The site on the response regulator DrrA posed a problem of mixed chemistry. Aliphatic side chains from its helices lay beside a loop bearing proline and phenylalanine, with charged groups, mostly acidic, close by. A binder had to cover greasy surface without stranding those charges away from water or a partner.

The target sequence: MKKKVLLCDNDPDIIEIVSLILSGKGFQVFISTNCEEVPQKIDKYDPDLIIMDLWIPEMGGEKATVLLKNTPKYQDIPVIILSANNEIENISKRSGADGFIAKPFEIKELVDKINSYINGGAK

The starting binder, a nanobody of 117 residues: QLQLVESGGGLVQAGGSMRLSCAASGFIGELVMGWHRQAPGKQRELVAKIFSFYTKEDDSVKGRFTISRDNTKNTVYLQMNSLKVEDTAVYYCAAAFRVGQEFLDYWGQGTQVTVSS

In silico complex, binder last:
Amino acid sequence: MKKKVLLCDNDPDIIEIVSLILSGKGFQVFISTNCEEVPQKIDKYDPDLIIMDLWIPEMGGEKATVLLKNTPKYQDIPVIILSANNEIENISKRSGADGFIAKPFEIKELVDKINSYINGGAK
Amino acid sequence: QLQLVESGGGLVQAGGSMRLSCAASGFIGELVMGWHRQAPGKQRELVAKIFSFYTKEDDSVKGRFTISRDNTKNTVYLQMNSLKVEDTAVYYCAAAFRVGQEFLDYWGQGTQVTVSS
């Protein structure tokens, strides 16, 4: 059974390239281009991990992550922040995200981070 | 130490076609590959990029230029059709191992394309 990743980003390059990388590694990828759809898509697809961009409309990825981590139904789903924002580490900590990946990123960095949460628990 | 070698440039009349090739010294399957160009006195600009089956051509060349690759030869191509004098430039092959940034990691030496009226 393929592991499921919800990618929350509205940058077409990131969406297409990340989807190709993860699909090639055996993941099933679902897309959300705004924060409002995220709970609905979690309920529909039951993702094993969420990748959250900080700049998605409306509320942004930080507030969306805070909301998910404060909602018992969703709080146990790993959330990785993906952003070019130079405050990404601080934002990840205060939002309750499980980890972060800075843009620009290497393919191996992305895949290794996802696998660390899906396949074997925390590193 | 990925090396990129461009070929296929030269002189062509406006309205003509030309294909550029970029041979890589190693595996390119997990790299973002692309073409940039630099006209005299201008800054280097992105022309097209490719990752796996995803391609994007700059708006200035969309419909005229097509980027493609041959996985068996570690080679990337730029097919240039309906060439204009404005397309005159040195064309550079480039590669990046990081996603989310323009091509900055590896560059070829460039090949001159000159479009005459």
């Amino acid at each position: 059974m393929k592991k499921k990743v919800l990618l929350c980003d509205n940058d077409p390059d990131i969406i297409e390239i990340v989807s190709l990388i993860l699909s090639g590694k055996g993941f099933q990828v679902f897309i959300s281009t705004n924060c409002e759809e995220v709970p609905q898509k979690i309920d529909k697809y039951d993702p094993d991990l969420i990748i959250m961009d900080l700049w998605i409309p409306e509320m942004g990825g930080e507030k969306a992550t805070v909301l998910l981590k404060n909602t018992p139904k969703y709080q146990d789903i790993p959330v990785i922040i993906l952003s070019a924002n130079n405050e990404i580490e601080n934002i990840s900590k205060r939002s309750g995200a499980d980890g972060f990946i800075a843009k620009p990123f290497e393919i191996k960095e992305l895949v290794d981070k996802i696998n660390s949460y899906i396949n074997g628990g925390a590193k | 130490q990925l090396q990129l070698v461009e070929s296929g440039g030269g002189l062509v009349q406006a309205g003509g076609s030309m294909r550029l090739s970029c041979a890589a010294s190693g595996f390119i399957g997990e790299l973002v590959m692309g073409w940039h160009r630099q006209a005299p006195g201008k800054q280097r600009e992105l022309v097209a990029k490719i990752f796996s089956f995803y391609t994007k051509e700059d708006d200035s060349v969309k419909g005229r230029f097509t980027i493609s690759r041959d996985n068996t030869k570690n080679t990337v191509y730029l097919q240039m059709n309906s060439l204009k004098v404005e397309d005159t430039a040195v064309y550079y092959c480039a590669a990046a191992f990081r996603v989310g940034q323009e091509f900055l990691d590896y560059w070829g030496q460039g090949t001159q394309v000159t479009v005459s009226s």

Every structure and every change in binding described here was computed, not measured. Numbering runs sequentially along each chain, without an antibody scheme.

In the starting model, the binder's CDR2 faced the helical surface. Its Lys49 and Lys56 formed salt bridges with target Asp13, its Tyr54 hydrogen-bonded to the same aspartate, and its Phe51 lay among aliphatic side chains. CDR3 followed the target loop, where binder Arg98 paired with Glu106 and binder Val99 made a main-chain hydrogen bond with Phe105.

The first design combined S52I, G100F and Q101S, and the prediction was much stronger binding. Binder Gly100 had only grazed the target, whereas Phe100 packed against target Ile14, Ile17, Val18, Lys103 and Phe105. Binder Ile52 settled onto target Leu20, and Ser101 kept the glutamine's contact with target Pro104. Among other shifts, binder Arg98 gained a salt bridge to target Glu109 and Lys49 lost its own to Asp13. Burying the ring plausibly contributed, though the substitutions were not separated. This became the working design.

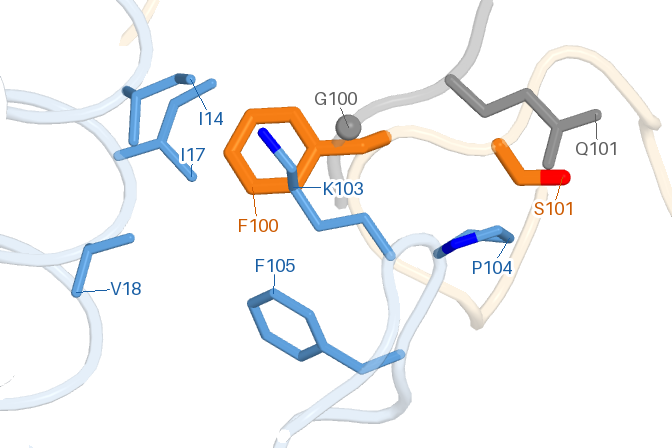
G100F and Q101S near target Ile14, Ile17, Val18 and Pro104, with old side chains gray, new ones orange and target residues blue. Here and below, any dashes link polar atoms that lie close in one sampled model; some don't hold up in repeat predictions, and the text doesn't count them.

Once F100L was made, the binder was expected to grip far more loosely than the working design. Leucine still reached target Ile14, Lys103 and Phe105, but no longer Ile17 or Val18. Hydrophobicity alone was apparently insufficient without the reach and flat face of the ring.

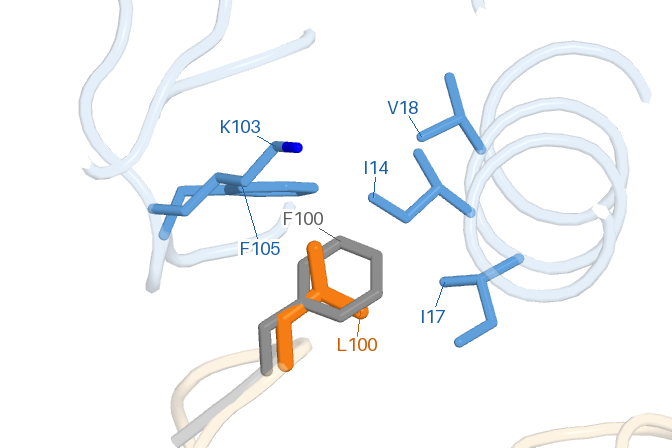
F100L among target Ile14, Ile17, Val18, Lys103 and Phe105.

For this binder, I52L, R98Q and F100S together were predicted to hinder binding severely. The complex could not be modelled reliably, so the new contacts were unknown. Glutamine lacked the charge that had paired with target Glu106 and Glu109, and serine offered little nonpolar surface, but the blame could not be apportioned.

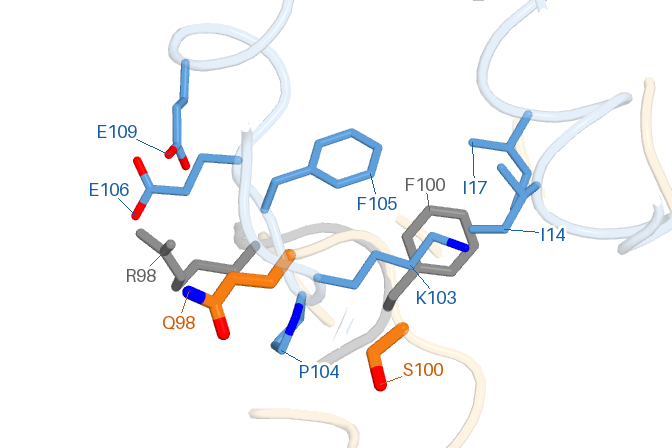
R98Q and F100S with target Ile14, Ile17, Phe105, Glu106 and Glu109.

After R98Y and V99M, the binder likely bound much more loosely, and again its placement was uncertain. Tyrosine could not reproduce the arginine's salt bridges, and the longer methionine may have fitted poorly where valine had met target Ile21 and Phe105. Either could have been responsible.

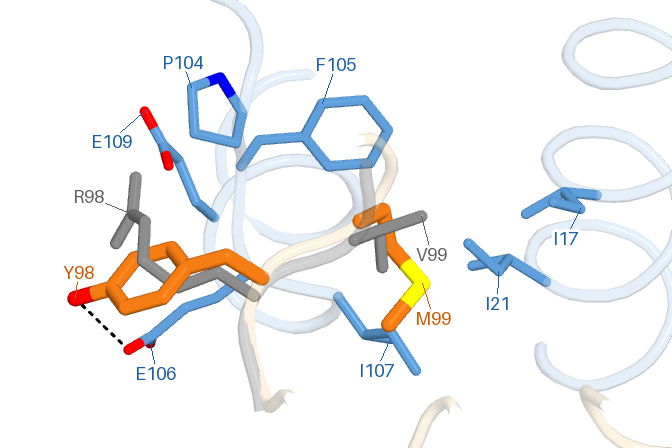
R98Y and V99M beside target Ile21, Phe105, Glu106 and Glu109.

The model indicated that Y54V greatly weakened the interface. Valine retained the packing against target Glu16 and Ile17 but lost both the hydrogen bond and the packing with Asp13. The tyrosine's value probably lay in a ring long enough to deliver a hydroxyl to that carboxylate.

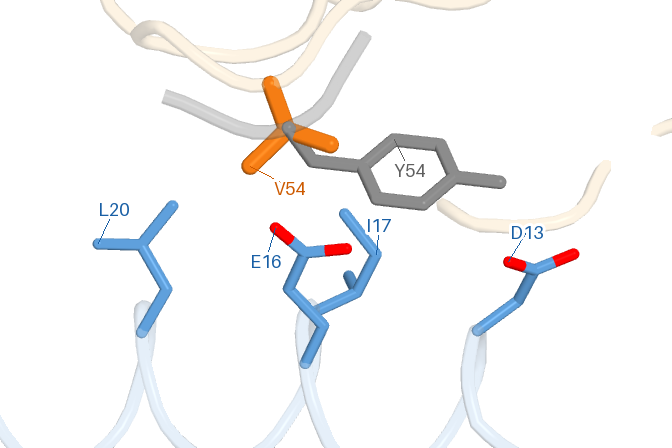
Y54V facing target Asp13, Glu16, Ile17 and Leu20.

Next came F97M, R98K and F100S, for which the prediction was much weaker binding. Binder Met97 hardly reached target Glu106, and Ser100 met only target Pro104. Binder Lys98 stayed against the loop but, despite its charge, made neither the arginine's salt bridges nor its hydrogen bond to the Pro104 backbone. Binder Lys49 regained its salt bridge, while Glu30 lost one with target Lys25. The damage was plausibly shared.

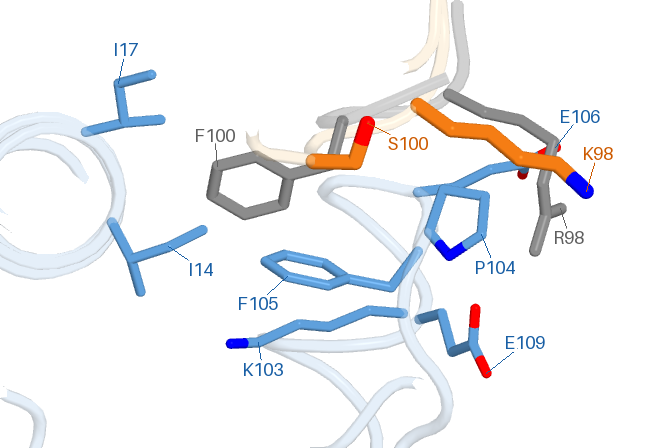
R98K and F100S near target Ile14, Pro104, Phe105, Glu106 and Glu109.

With I52N, F97A and S101F in place, the predicted grip was far looser than the working design's. No dependable arrangement of the complex emerged. The substitutions took away nonpolar surface that had faced target Leu20 and Glu106 and added bulk near Pro104, any of which might have mattered.

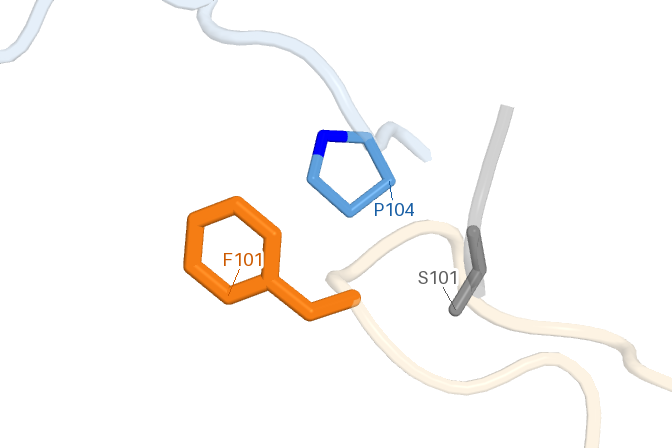
S101F beside target Pro104, with the variant superimposed on the earlier design's pose.

The pair F97L and L104Y was predicted to help binding. Binder Phe97 had rested on target Glu106, whereas Leu97 only brushed Glu106 and Phe105. Binder position 104 made no lasting target contact as either leucine or tyrosine. The contacts therefore did not explain the gain, and both substitutions passed into the working design.

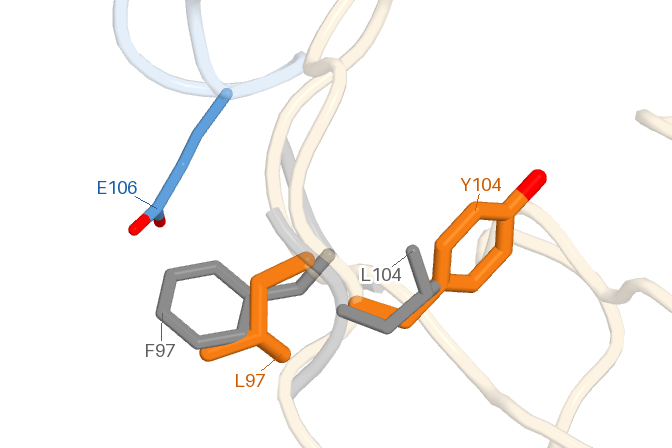
F97L and L104Y, shown with target Glu106.

After F53V and F100D, binding was likely much looser. Binder Val53 still packed against target Leu20, as the phenylalanine had, but Asp100 kept only target Ile14 from the ring's former partners. A carboxylate is costly to strip of water among aliphatic side chains, which made F100D the more plausible cause, although it was not tested alone.

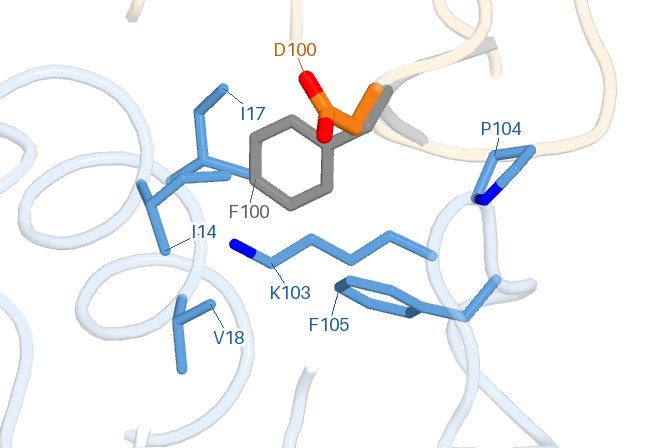
F100D among target Ile14, Ile17, Val18 and Phe105.

According to the model, E30D, V32F and A96S weakened the interface. The shorter binder Asp30 lost the salt bridge to target Lys25 and most of the contact with Ile107. Binder Phe32 newly reached target Ile17, Ser96 made no steady contact, and Phe53 came off target Leu20. The added packing seemingly failed to repay those losses.

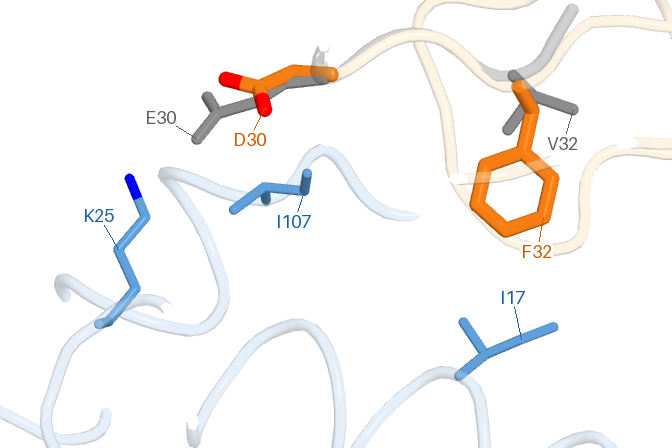
E30D and V32F with target Ile17, Lys25 and Ile107.

Another design paired I52V with S101L, and the computed verdict was a large loss of binding. Its geometry was too uncertain to read contacts from. Valine shortened the side chain that had covered target Leu20, and leucine enlarged the one beside target Pro104, but their effects could not be told apart.

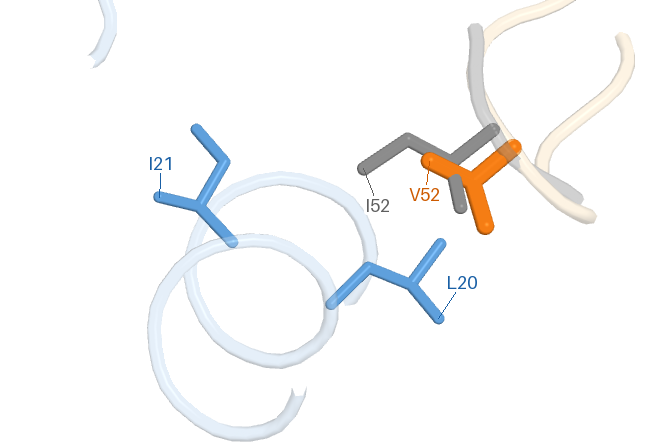
I52V beside target Leu20 and Ile21.

Once S101R was introduced alone, the binder was expected to hold on far more loosely. Arginine touched target Pro104 just as serine had, and the only contact lost was between binder Phe53 and target Leu20. That hardly explained so large a drop. Possibly this part of CDR3 accommodated a long, charged side chain poorly.

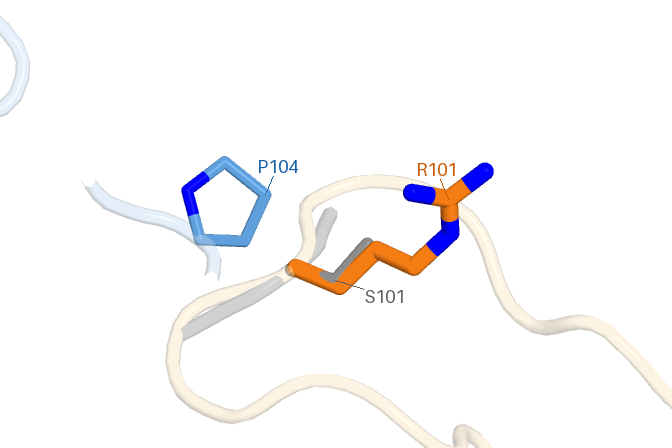
S101R next to target Pro104.

For this binder, L97N with F100Y was computed to be a severe hindrance, and no trustworthy pose resulted. Tyrosine's hydroxyl might have been unwelcome among the nonpolar target residues around binder Phe100. However, asparagine also replaced a leucine near target Phe105 and Glu106, so the hydroxyl's cost remained a conjecture.

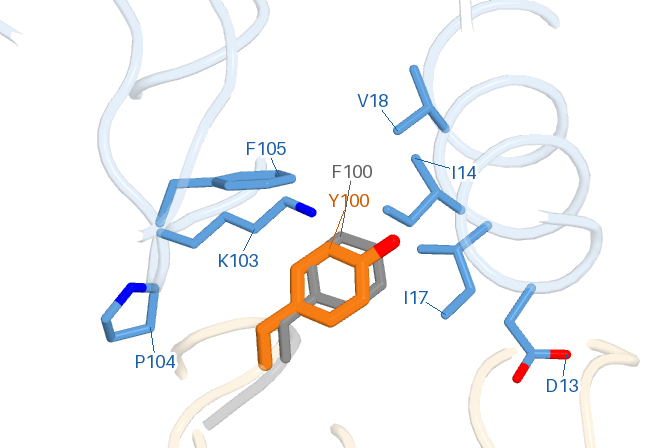
F100Y with target Asp13, Ile14, Ile17, Val18 and Phe105.

After F51L, Y54H and R98H, the binder likely held much more weakly. Binder Leu51 only skimmed the isoleucines that the phenylalanine had covered, and His54 lost target Asp13. Binder His98 remained against the target loop without the salt bridges or the backbone hydrogen bond. The histidines appeared to preserve some packing while giving up the polar interactions.

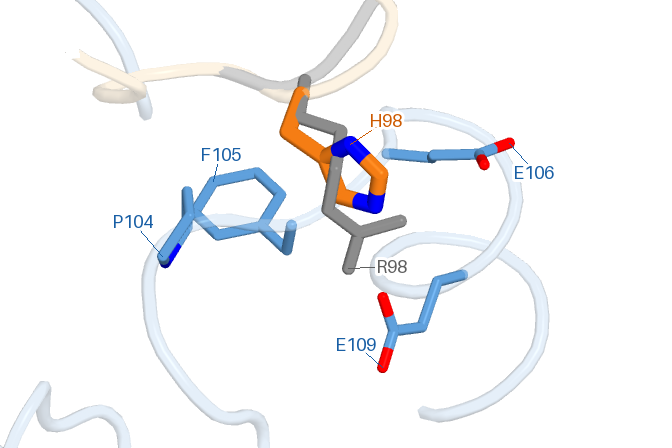
R98H against target Pro104, Phe105, Glu106 and Glu109.

The model indicated that F53T strengthened the interface. Binder Phe53 had packed against target Leu20, which threonine scarcely reached, so direct contacts did not account for the improvement. A small polar residue may simply have suited this part of CDR2 better. Thr53 was carried into the working design.

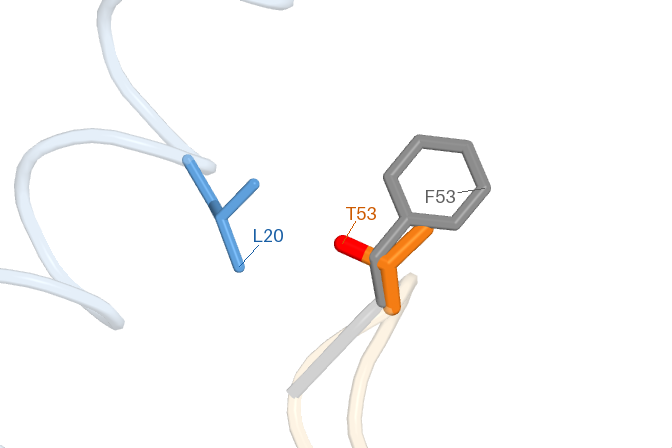
F53T beside target Leu20.

For F100W, the prediction was sharply reduced binding. Tryptophan met the same target residues as phenylalanine, namely Ile14, Ile17, Val18, Lys103 and Phe105, so no missing partner explained it. The larger indole presumably fitted the space less comfortably.

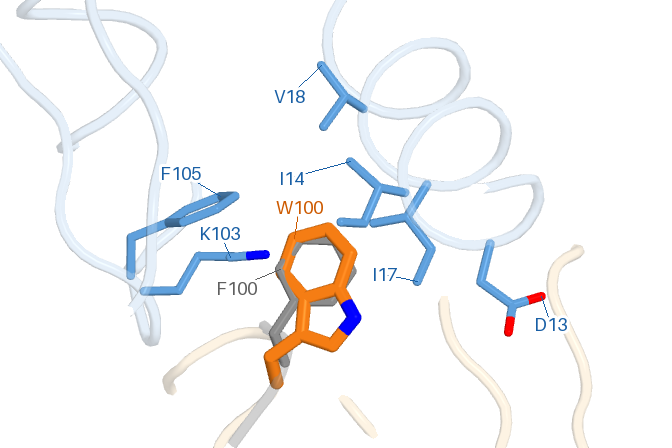
F100W among target Ile14, Ile17, Val18, Lys103 and Phe105.

With R98G made, the expected grip was far looser than the working design's. There, binder Arg98 had lain along target Pro104, Phe105 and Glu106, hydrogen-bonded to the Pro104 backbone and paired with Glu109. Glycine left only glancing contact with Pro104 and Phe105, and may also have made CDR3 more flexible.

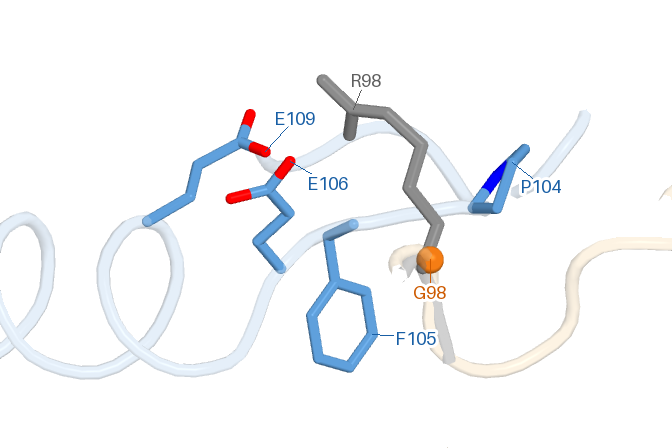
R98G with target Pro104, Phe105, Glu106 and Glu109.

On its own, F51V was predicted to be roughly neutral for binding. Binder Phe51 had packed against target Ile17, Ile21 and Ile107, while valine merely grazed Ile17. Binder Leu97 gained packing on target Glu106, so either that compensated or the ring contributed less than its contacts suggested. The working design kept Phe51.

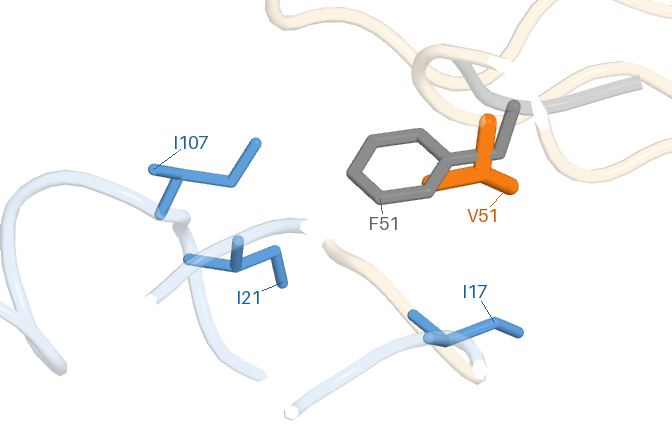
F51V facing target Ile17, Ile21 and Ile107.

The best design overall thus carried S52I, F53T, F97L, G100F, Q101S and L104Y. It was predicted to bind far better than the starting nanobody, with a confidently modelled interface.

Its sequence: QLQLVESGGGLVQAGGSMRLSCAASGFIGELVMGWHRQAPGKQRELVAKIFITYTKEDDSVKGRFTISRDNTKNTVYLQMNSLKVEDTAVYYCAAALRVFSEFYDYWGQGTQVTVSS

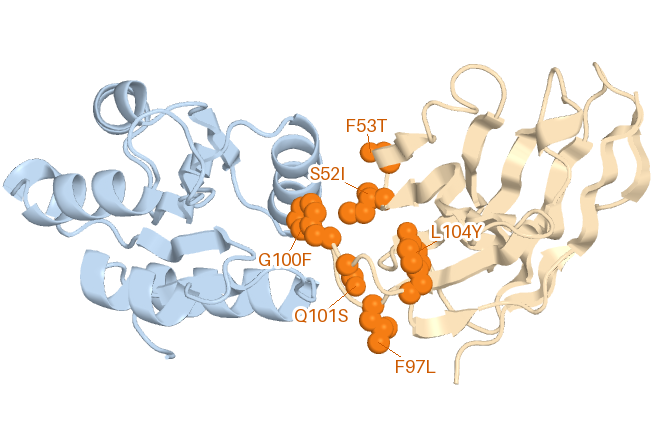
The whole final complex, with the target pale blue, the binder pale orange and side chains that differ from the start as orange spheres.

Taken together, the predictions favored a closely fitted hydrophobic anchor flanked by polar partners for the target's acids. Single substitutions gave the clearest support to binder Phe100, between the target's helical aliphatic residues and Phe105; to binder Arg98, engaging the Pro104 backbone and Glu109; and to binder Tyr54, hydrogen-bonded to Asp13. Serine was also strongly preferred to arginine at binder position 101. Other contacts were retained but never tested singly: binder Val99 with the target's Phe105 backbone, Ile52 on target Leu20, and the salt bridges from binder Glu30 and Lys56 to target Lys25 and Asp13, respectively.

The predictions disfavored making binder position 100 either smaller or larger, removing the arginine at 98, or shortening the tyrosine at 54. Polar residues at 100 and lysine at 98 also fared badly, though only alongside other substitutions. Extra hydrophobic contact was not favored everywhere, since valine did about as well as phenylalanine at binder position 51, and threonine did better than phenylalanine at 53.